Engineer: What surface does this binder cover on its target, a nucleotidyltransferase domain-containing protein from a Deltaproteobacteria bacterium?

The target sequence is MIHPSVQNYLSKIKAVLQNNKVRKAYLFGSVCTENFTDKSDIDIIINFQEGLDPLTRGDLWWNVYFSLEYMLKHTIDVLTENSLDNPYLKKELERTMQEIL

The starting 80-residue minibinder is DEEYLEASLRLNARKYERAKARGSERGKEKAPPVLVRTAVEAGASPEEVESLLERFADRLGDPEARRFARDALDEFLASQ

The predicted pose of the binder on its target:
């Protein structure tokens, strides 16, 4: 499940991601639980299209960050694809992760 | 490529200033790690990464930027 206050923005979130060359994305953490509040971070993992140079990926990452922060009025924690393999996040990802793109 | 690394430095310094202007502590904190990631992906040596973070801190000139740069450097060196 995705908390209703964020679910309502899902189409706009997807548009931001697609406009910034993101090919896959996942929400996880409190935004995917009943414990989500106005003060919670929104945790998102993004995978960019292949073949982008590092400077371009950095700039697109910032565009996603600032666009989502402005849209959602929460602190956004934007993680990259290698976070799917992070053992310190694995249990939370297994419990909460929702593919959105 | 020194020009490429300099462009990355300028990009991330500008994003830090944008985050600072918005009152975004998390955005400020993210600028040095993004600088590190971009540099490493472009083939920067550990010495070049350290130099970039030092120049980032010097360019911004505030204690908070220096702290975030130091934290990012410590994390990077621990991963080597």
């Amino acid at each position: 499940m995705i908390h209703p206050s964020v679910q309502n923005y899902l189409s706009k979130i997807k548009a931001v991601l697609q406009n910034n060359k993101v090919r896959k994305a996942y929400l996880f953490g409190s935004v995917c639980t009943e414990n989500f509040t106005d003060k919670s971070d929104i945790d998102i993992i993004i995978n960019f299209q292949e073949g982008l140079d590092p400077l371009t990926r950095g700039d697109l990452w910032w565009n996603v960050y600032f666009s989502l922060e402005y849209m959602l009025k929460h602190t956004i924690d934007v993680l990259t694809e290698n976070s799917l393999d992070n053992p310190y996040l694995k249990k939370e990802l297994e419990r909460t992760m929702q593919e959105i793109l | 490529d020194e020009e490429y690394l300099e462009a990355s430095l300028r990009l991330n310094a500008r994003k830090y200033e944008r985050a600072k202007a918005r009152g975004s502590e998390r955005g400020k904190e993210k600028a040095p790690p993004v600088l590190v990631r971009t540099a490493v992906e472009a083939g920067a040596s550990p010495e070049e990464v350290e130099s970039l973070l030092e120049r980032f801190a010097d360019r911004l000139g505030d204690p908070e930027a220096r702290r975030f740069a130091r934290d990012a450097l410590d994390e990077f060196l621990a991963s080597q």

Analyst: Mostly a helix exposing Pro54, Leu55, Trp61, Trp62, Tyr65 and Phe66, with charged residues alongside and a strand nearby. The binder's first two helices lie across it. All structures and outcomes here are computed by a model, not measured.

Engineer: Does the F68Y variant retain less affinity than its parent, the starting design?

Analyst: Yes, it is predicted to retain less. Binder Phe68, in the fourth helix, has no steady target contact, and the variant has no reliable bound arrangement. The added hydroxyl might disturb the binder's own packing, but the contacts offer no explanation.

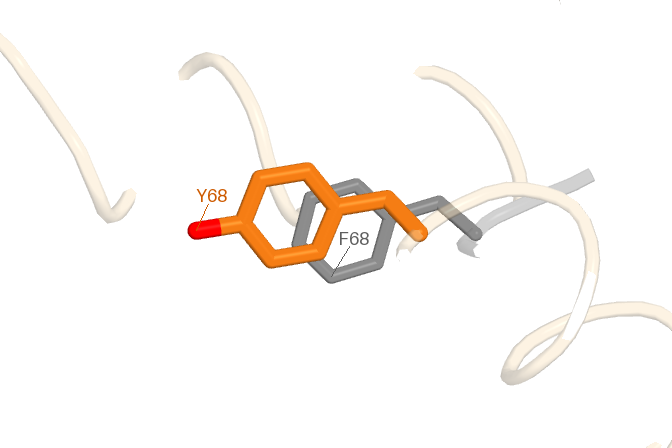
F68Y has no target residue near enough to draw; close-ups show the old side chain in gray, the new in orange and target residues in blue. These views use one predicted model apiece and draw its polar contacts as dashes; the text goes by what most predictions agree on, which may be fewer bonds.

Engineer: What is the impact of E41I?

Analyst: Predicted binding strength falls sharply. Binder Glu41, in the second helix, rests against target Pro54 and forms a salt bridge with Arg57. Isoleucine cannot pair with that charge, and the model no longer places the binder with confidence.

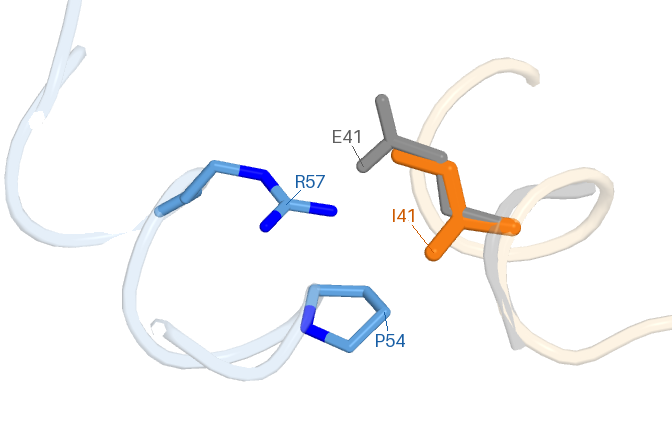
E41I, overlaid on the parent's pose, with target Pro54 and Arg57.

Engineer: Is the E41M version a better binder than the parent?

Analyst: No, it is modelled as poorer, again with an uncertain placement. The drop is smaller, perhaps because methionine is flexible and unbranched. Both replacements remove the charge facing target Arg57, which suggests that it matters.

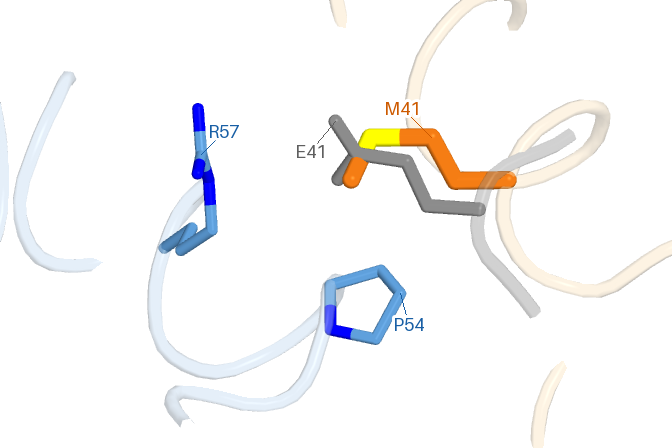
E41M with target Pro54 and Arg57.

Engineer: Does V34L damage binding?

Analyst: It does; predicted binding suffers badly. Binder Val34, in the second helix, nestles against target Trp61 and Trp62. Leucine is also hydrophobic but reaches farther, so it probably crowds those rings. No dependable complex emerges.

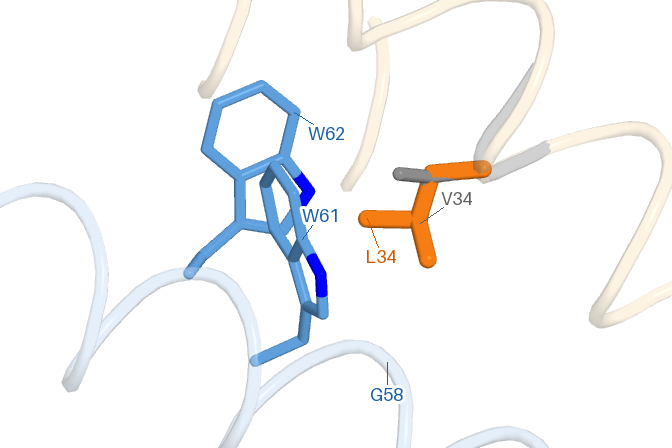
V34L, overlaid on the parent's pose, with target Gly58, Trp61 and Trp62.

Engineer: Does L11I retain less affinity than the parent?

Analyst: Yes, far less by prediction. Binder Leu11, in the first helix, lies against target Leu55 and Asp59, whereas the variant's position is unresolved. Isoleucine is the same size but branches nearer the backbone, so shape is the likely issue.

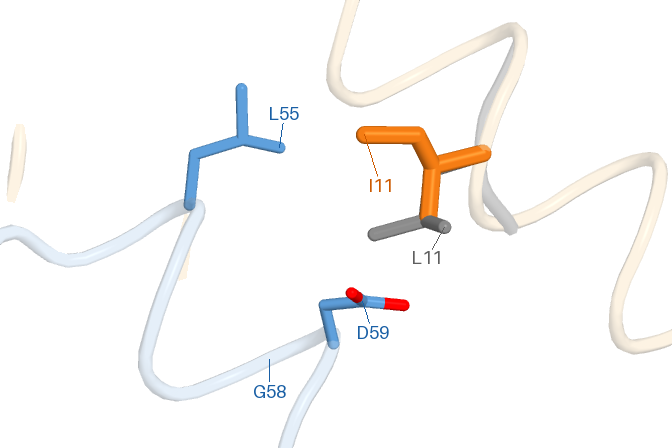
L11I, overlaid on the parent's pose, with target Leu55, Gly58 and Asp59.

Engineer: What do N12H and R37E do together?

Analyst: Predicted binding strength rises greatly, and this variant becomes the parent. Binder His12 keeps the hydrogen bond Asn12 makes to target Trp62 and adds contact with Gly58, where the absent side chain may leave room for a ring. Binder position 37 trades arginine's contact with target Trp61 for a glutamate hydrogen bond to Thr80. Elsewhere, binder Arg26 gains target Tyr65, and binder Val34 loses Trp62. This comparison cannot divide the credit between the mutations.

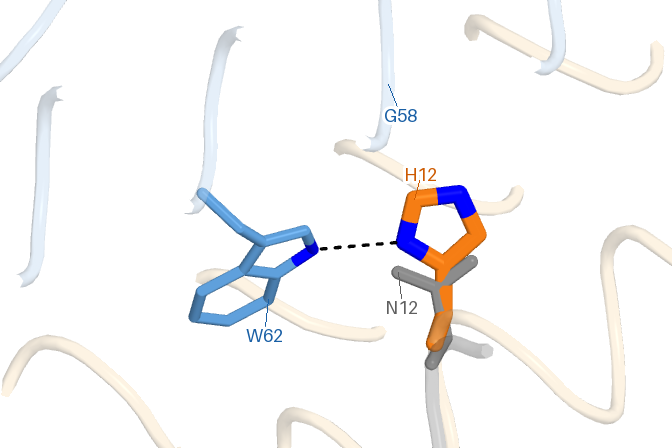
N12H with target Gly58 and Trp62.

Engineer: Is a variant with S24P and K30Y a better binder?

Analyst: No, it is predicted to be much poorer, with no trustworthy placement. Binder Ser24, in a loop, hydrogen bonds to target Tyr65 and Glu69, while binder Lys30 lies along target Trp61 and pairs with Asp77. Proline removes the hydroxyl and restricts the backbone; tyrosine swaps a flexible, charged chain for a bulky ring. Either could be responsible.

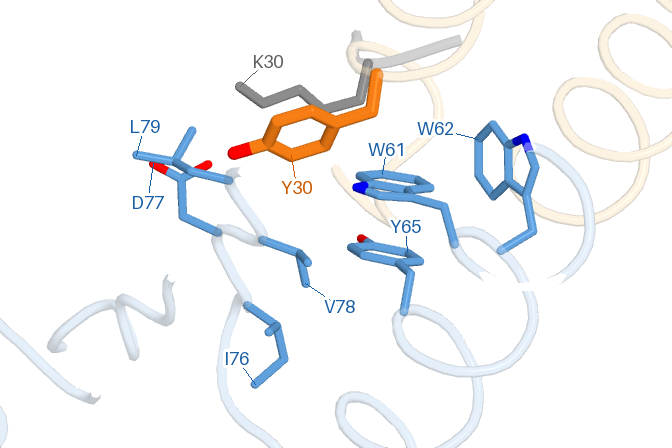
K30Y, overlaid on the parent's pose, with target Trp61, Trp62, Tyr65, Asp77 and neighbours.

Engineer: Does R18Q damage binding?

Analyst: It doesn't; predicted binding improves, and the mutation joins the parent. Arginine and glutamine at this first-helix position both touch target Phe66, and binder Thr38 gains contact with target Leu55. A shorter, neutral side chain may sit more comfortably by the ring, though the contacts hardly explain the gain.

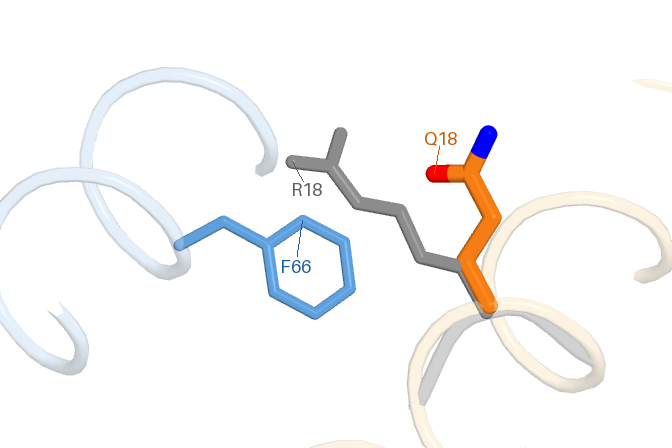
R18Q with target Phe66.

Engineer: Does Y4L retain less affinity than this parent?

Analyst: No, computed affinity is about the same, so the parent stays. Binder Tyr4 touches target Pro54 and Leu55 and hydrogen bonds to Asp53 and the Leu55 backbone. Leucine keeps only the nonpolar contact with Leu55, and binder Thr38 loses its own. The tyrosine's hydrogen bonds appear dispensable.

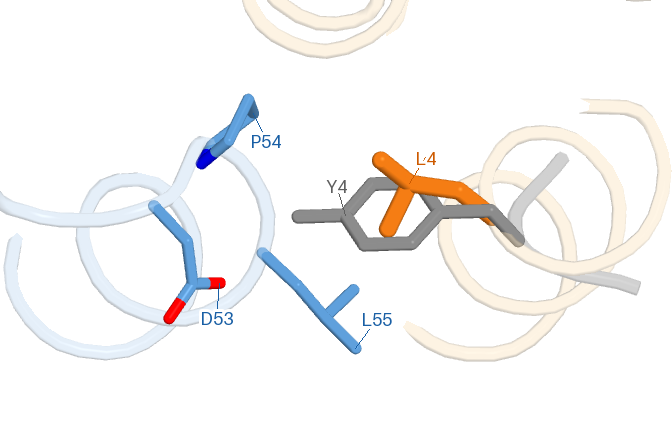
Y4L with target Asp53, Pro54 and Leu55.

Engineer: How does R14S affect binding strength?

Analyst: It is essentially unaffected in the prediction, and the mutation is not kept. Neither side chain at this first-helix position steadily engages the target. Binder Lys30 loses its salt bridge to target Asp77, and binder Thr38 its contact with Leu55, so neither interaction seems essential.

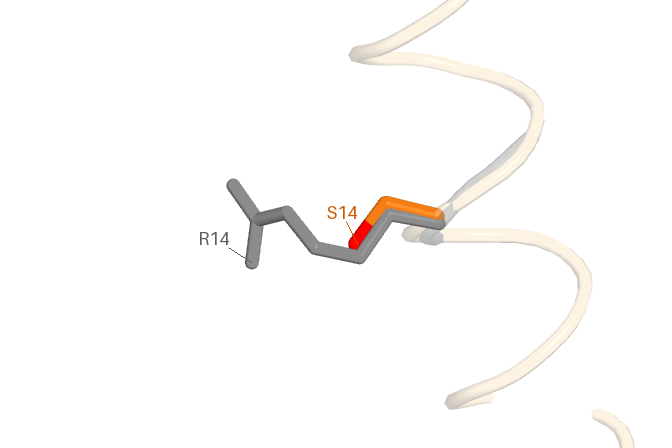
R14S, with no target residue near enough to draw.

Engineer: Do S8A and E37R together make a better binder?

Analyst: No, variant and parent are predicted to be on par, and the parent stays. Serine and alanine at binder position 8 both just graze target Leu55. Binder Glu37 only brushes Thr80 in this parent, and arginine restores the contact with Trp61. Binder Arg22 gains a hydrogen bond to the target's Phe66 backbone, while binder Ser24 and Arg26 lose Tyr65. Reverting position 37 without evident cost hints that His12 supplies the earlier gain.

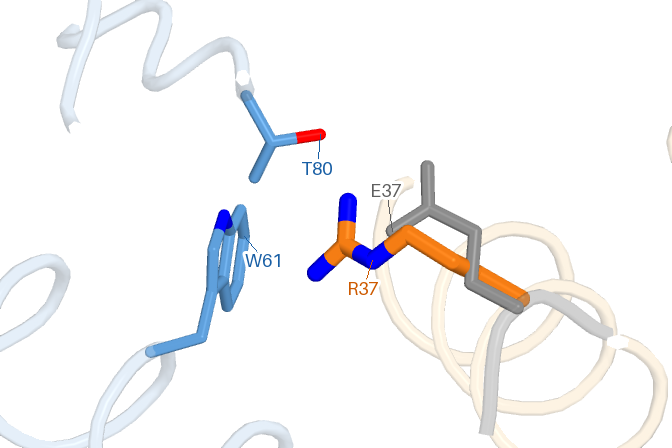
E37R with target Trp61 and Thr80.

Engineer: Does S8A alone damage binding?

Analyst: It doesn't; modelled binding is stable, and the parent is unchanged. Alanine skims target Leu55 as serine does, although binder Leu11 loses contact there. The hydroxyl seems unnecessary, and the result suggests that E37R is also roughly neutral.

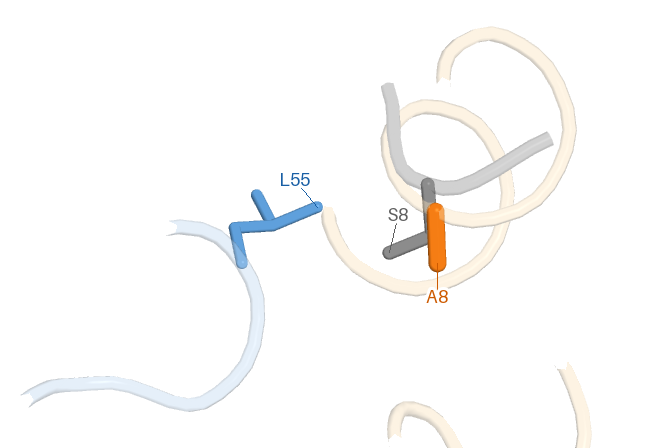
S8A with target Leu55.

Engineer: Does A19S retain less affinity than the parent?

Analyst: Yes, it is expected to retain less. Binder Ala19 sets its methyl group against target Phe66, while serine only grazes Phe66 and Trp62. Binder Lys15 also loses its salt bridge to target Asp59, and binder Thr38 its contact with Leu55. A hydroxyl probably suits this aromatic patch poorly.

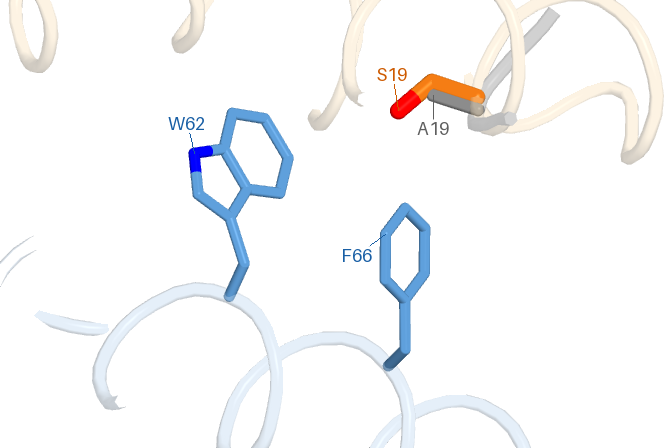
A19S with target Trp62 and Phe66.

Engineer: What is the impact of K30S with E37R?

Analyst: Predicted binding strength drops steeply, leaving no reliable complex. Serine is too short to replace binder Lys30 along target Trp61 and lacks the charge for Asp77, while Glu37 has only a marginal contact with Thr80 to lose. Since E37R is tolerated alongside S8A, K30S is the likelier cause, though it is not tested alone.

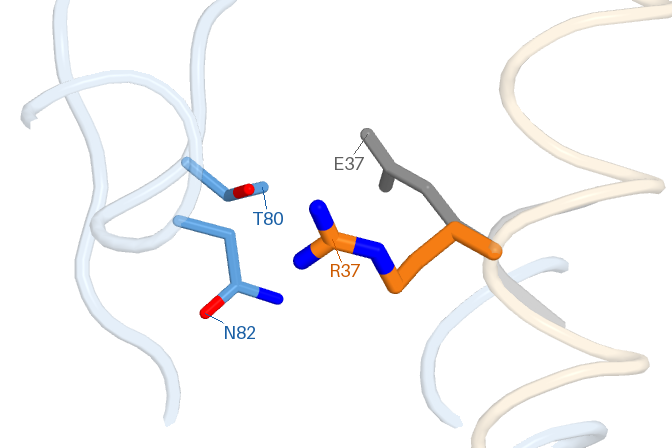
E37R, overlaid on the parent's pose, with target Thr80 and Asn82.

Engineer: Is the P46A version a better binder?

Analyst: No, the prediction puts them level, and the proline stays. Binder position 46, in the third helix, makes no lasting target contact with either side chain.

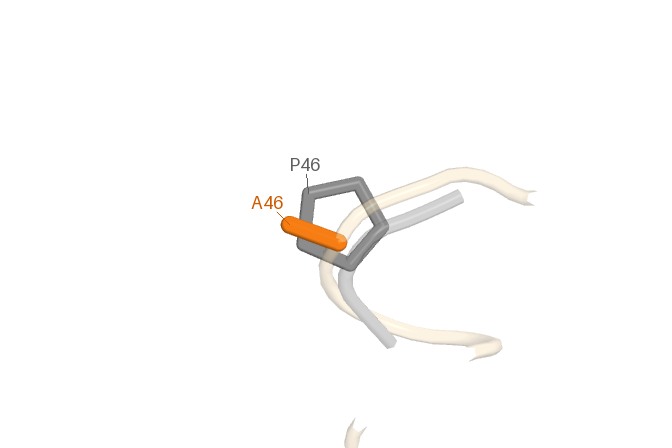
P46A, with no target residue near enough to draw.

Engineer: Does T38L damage binding?

Analyst: It does; predicted binding suffers severely. Binder Thr38, in the second helix, fits against target Pro54 and Leu55. The larger leucine probably overfills that space, and the binder's placement becomes uncertain.

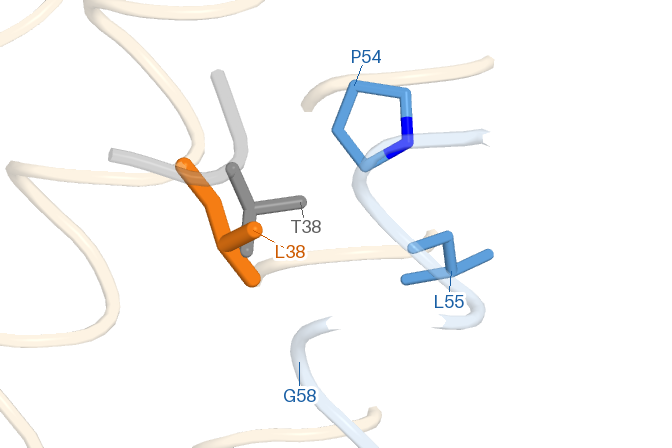
T38L, overlaid on the parent's pose, with target Pro54, Leu55 and Gly58.

Engineer: Which design comes out best overall?

Analyst: The one carrying N12H, R18Q and R37E, which is predicted to bind far better than the starting design, with a confidently modelled interface.

Its sequence is DEEYLEASLRLHARKYEQAKARGSERGKEKAPPVLVETAVEAGASPEEVESLLERFADRLGDPEARRFARDALDEFLASQ

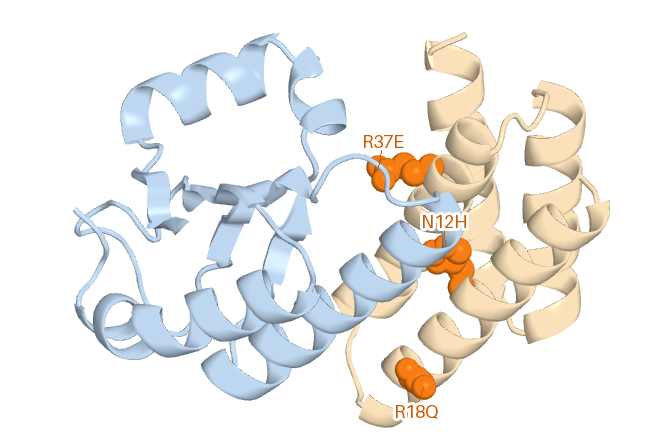
The whole final complex, with the target pale blue, the binder pale orange and side chains that differ from the start as orange spheres.

Engineer: So what does this target want from a binder?

Analyst: The predictions favor a close fit along its exposed helix. That means binder Leu11 against target Leu55, Gly58 and Asp59, with compact side chains nearby: Ala19 at Phe66, Val34 at Trp61 and Thr38 at Pro54 and Leu55. They favor glutamine over arginine at binder position 18, and probably histidine at 12, reaching target Gly58 and Trp62.

Around this core, they favor an acidic residue at binder position 41 facing target Arg57, and probably the long lysine at 30 along Trp61. Binder Ser24 is worth keeping for its hydrogen bonds, though its role is not isolated. Positions 4, 8, 14, 37 and 46 tolerate the changes tried. The things to avoid are extra bulk at 34 or 38, branching near the backbone at 11, a hydrophobic replacement at 41, and an added hydroxyl at 19 or even at 68, away from the interface.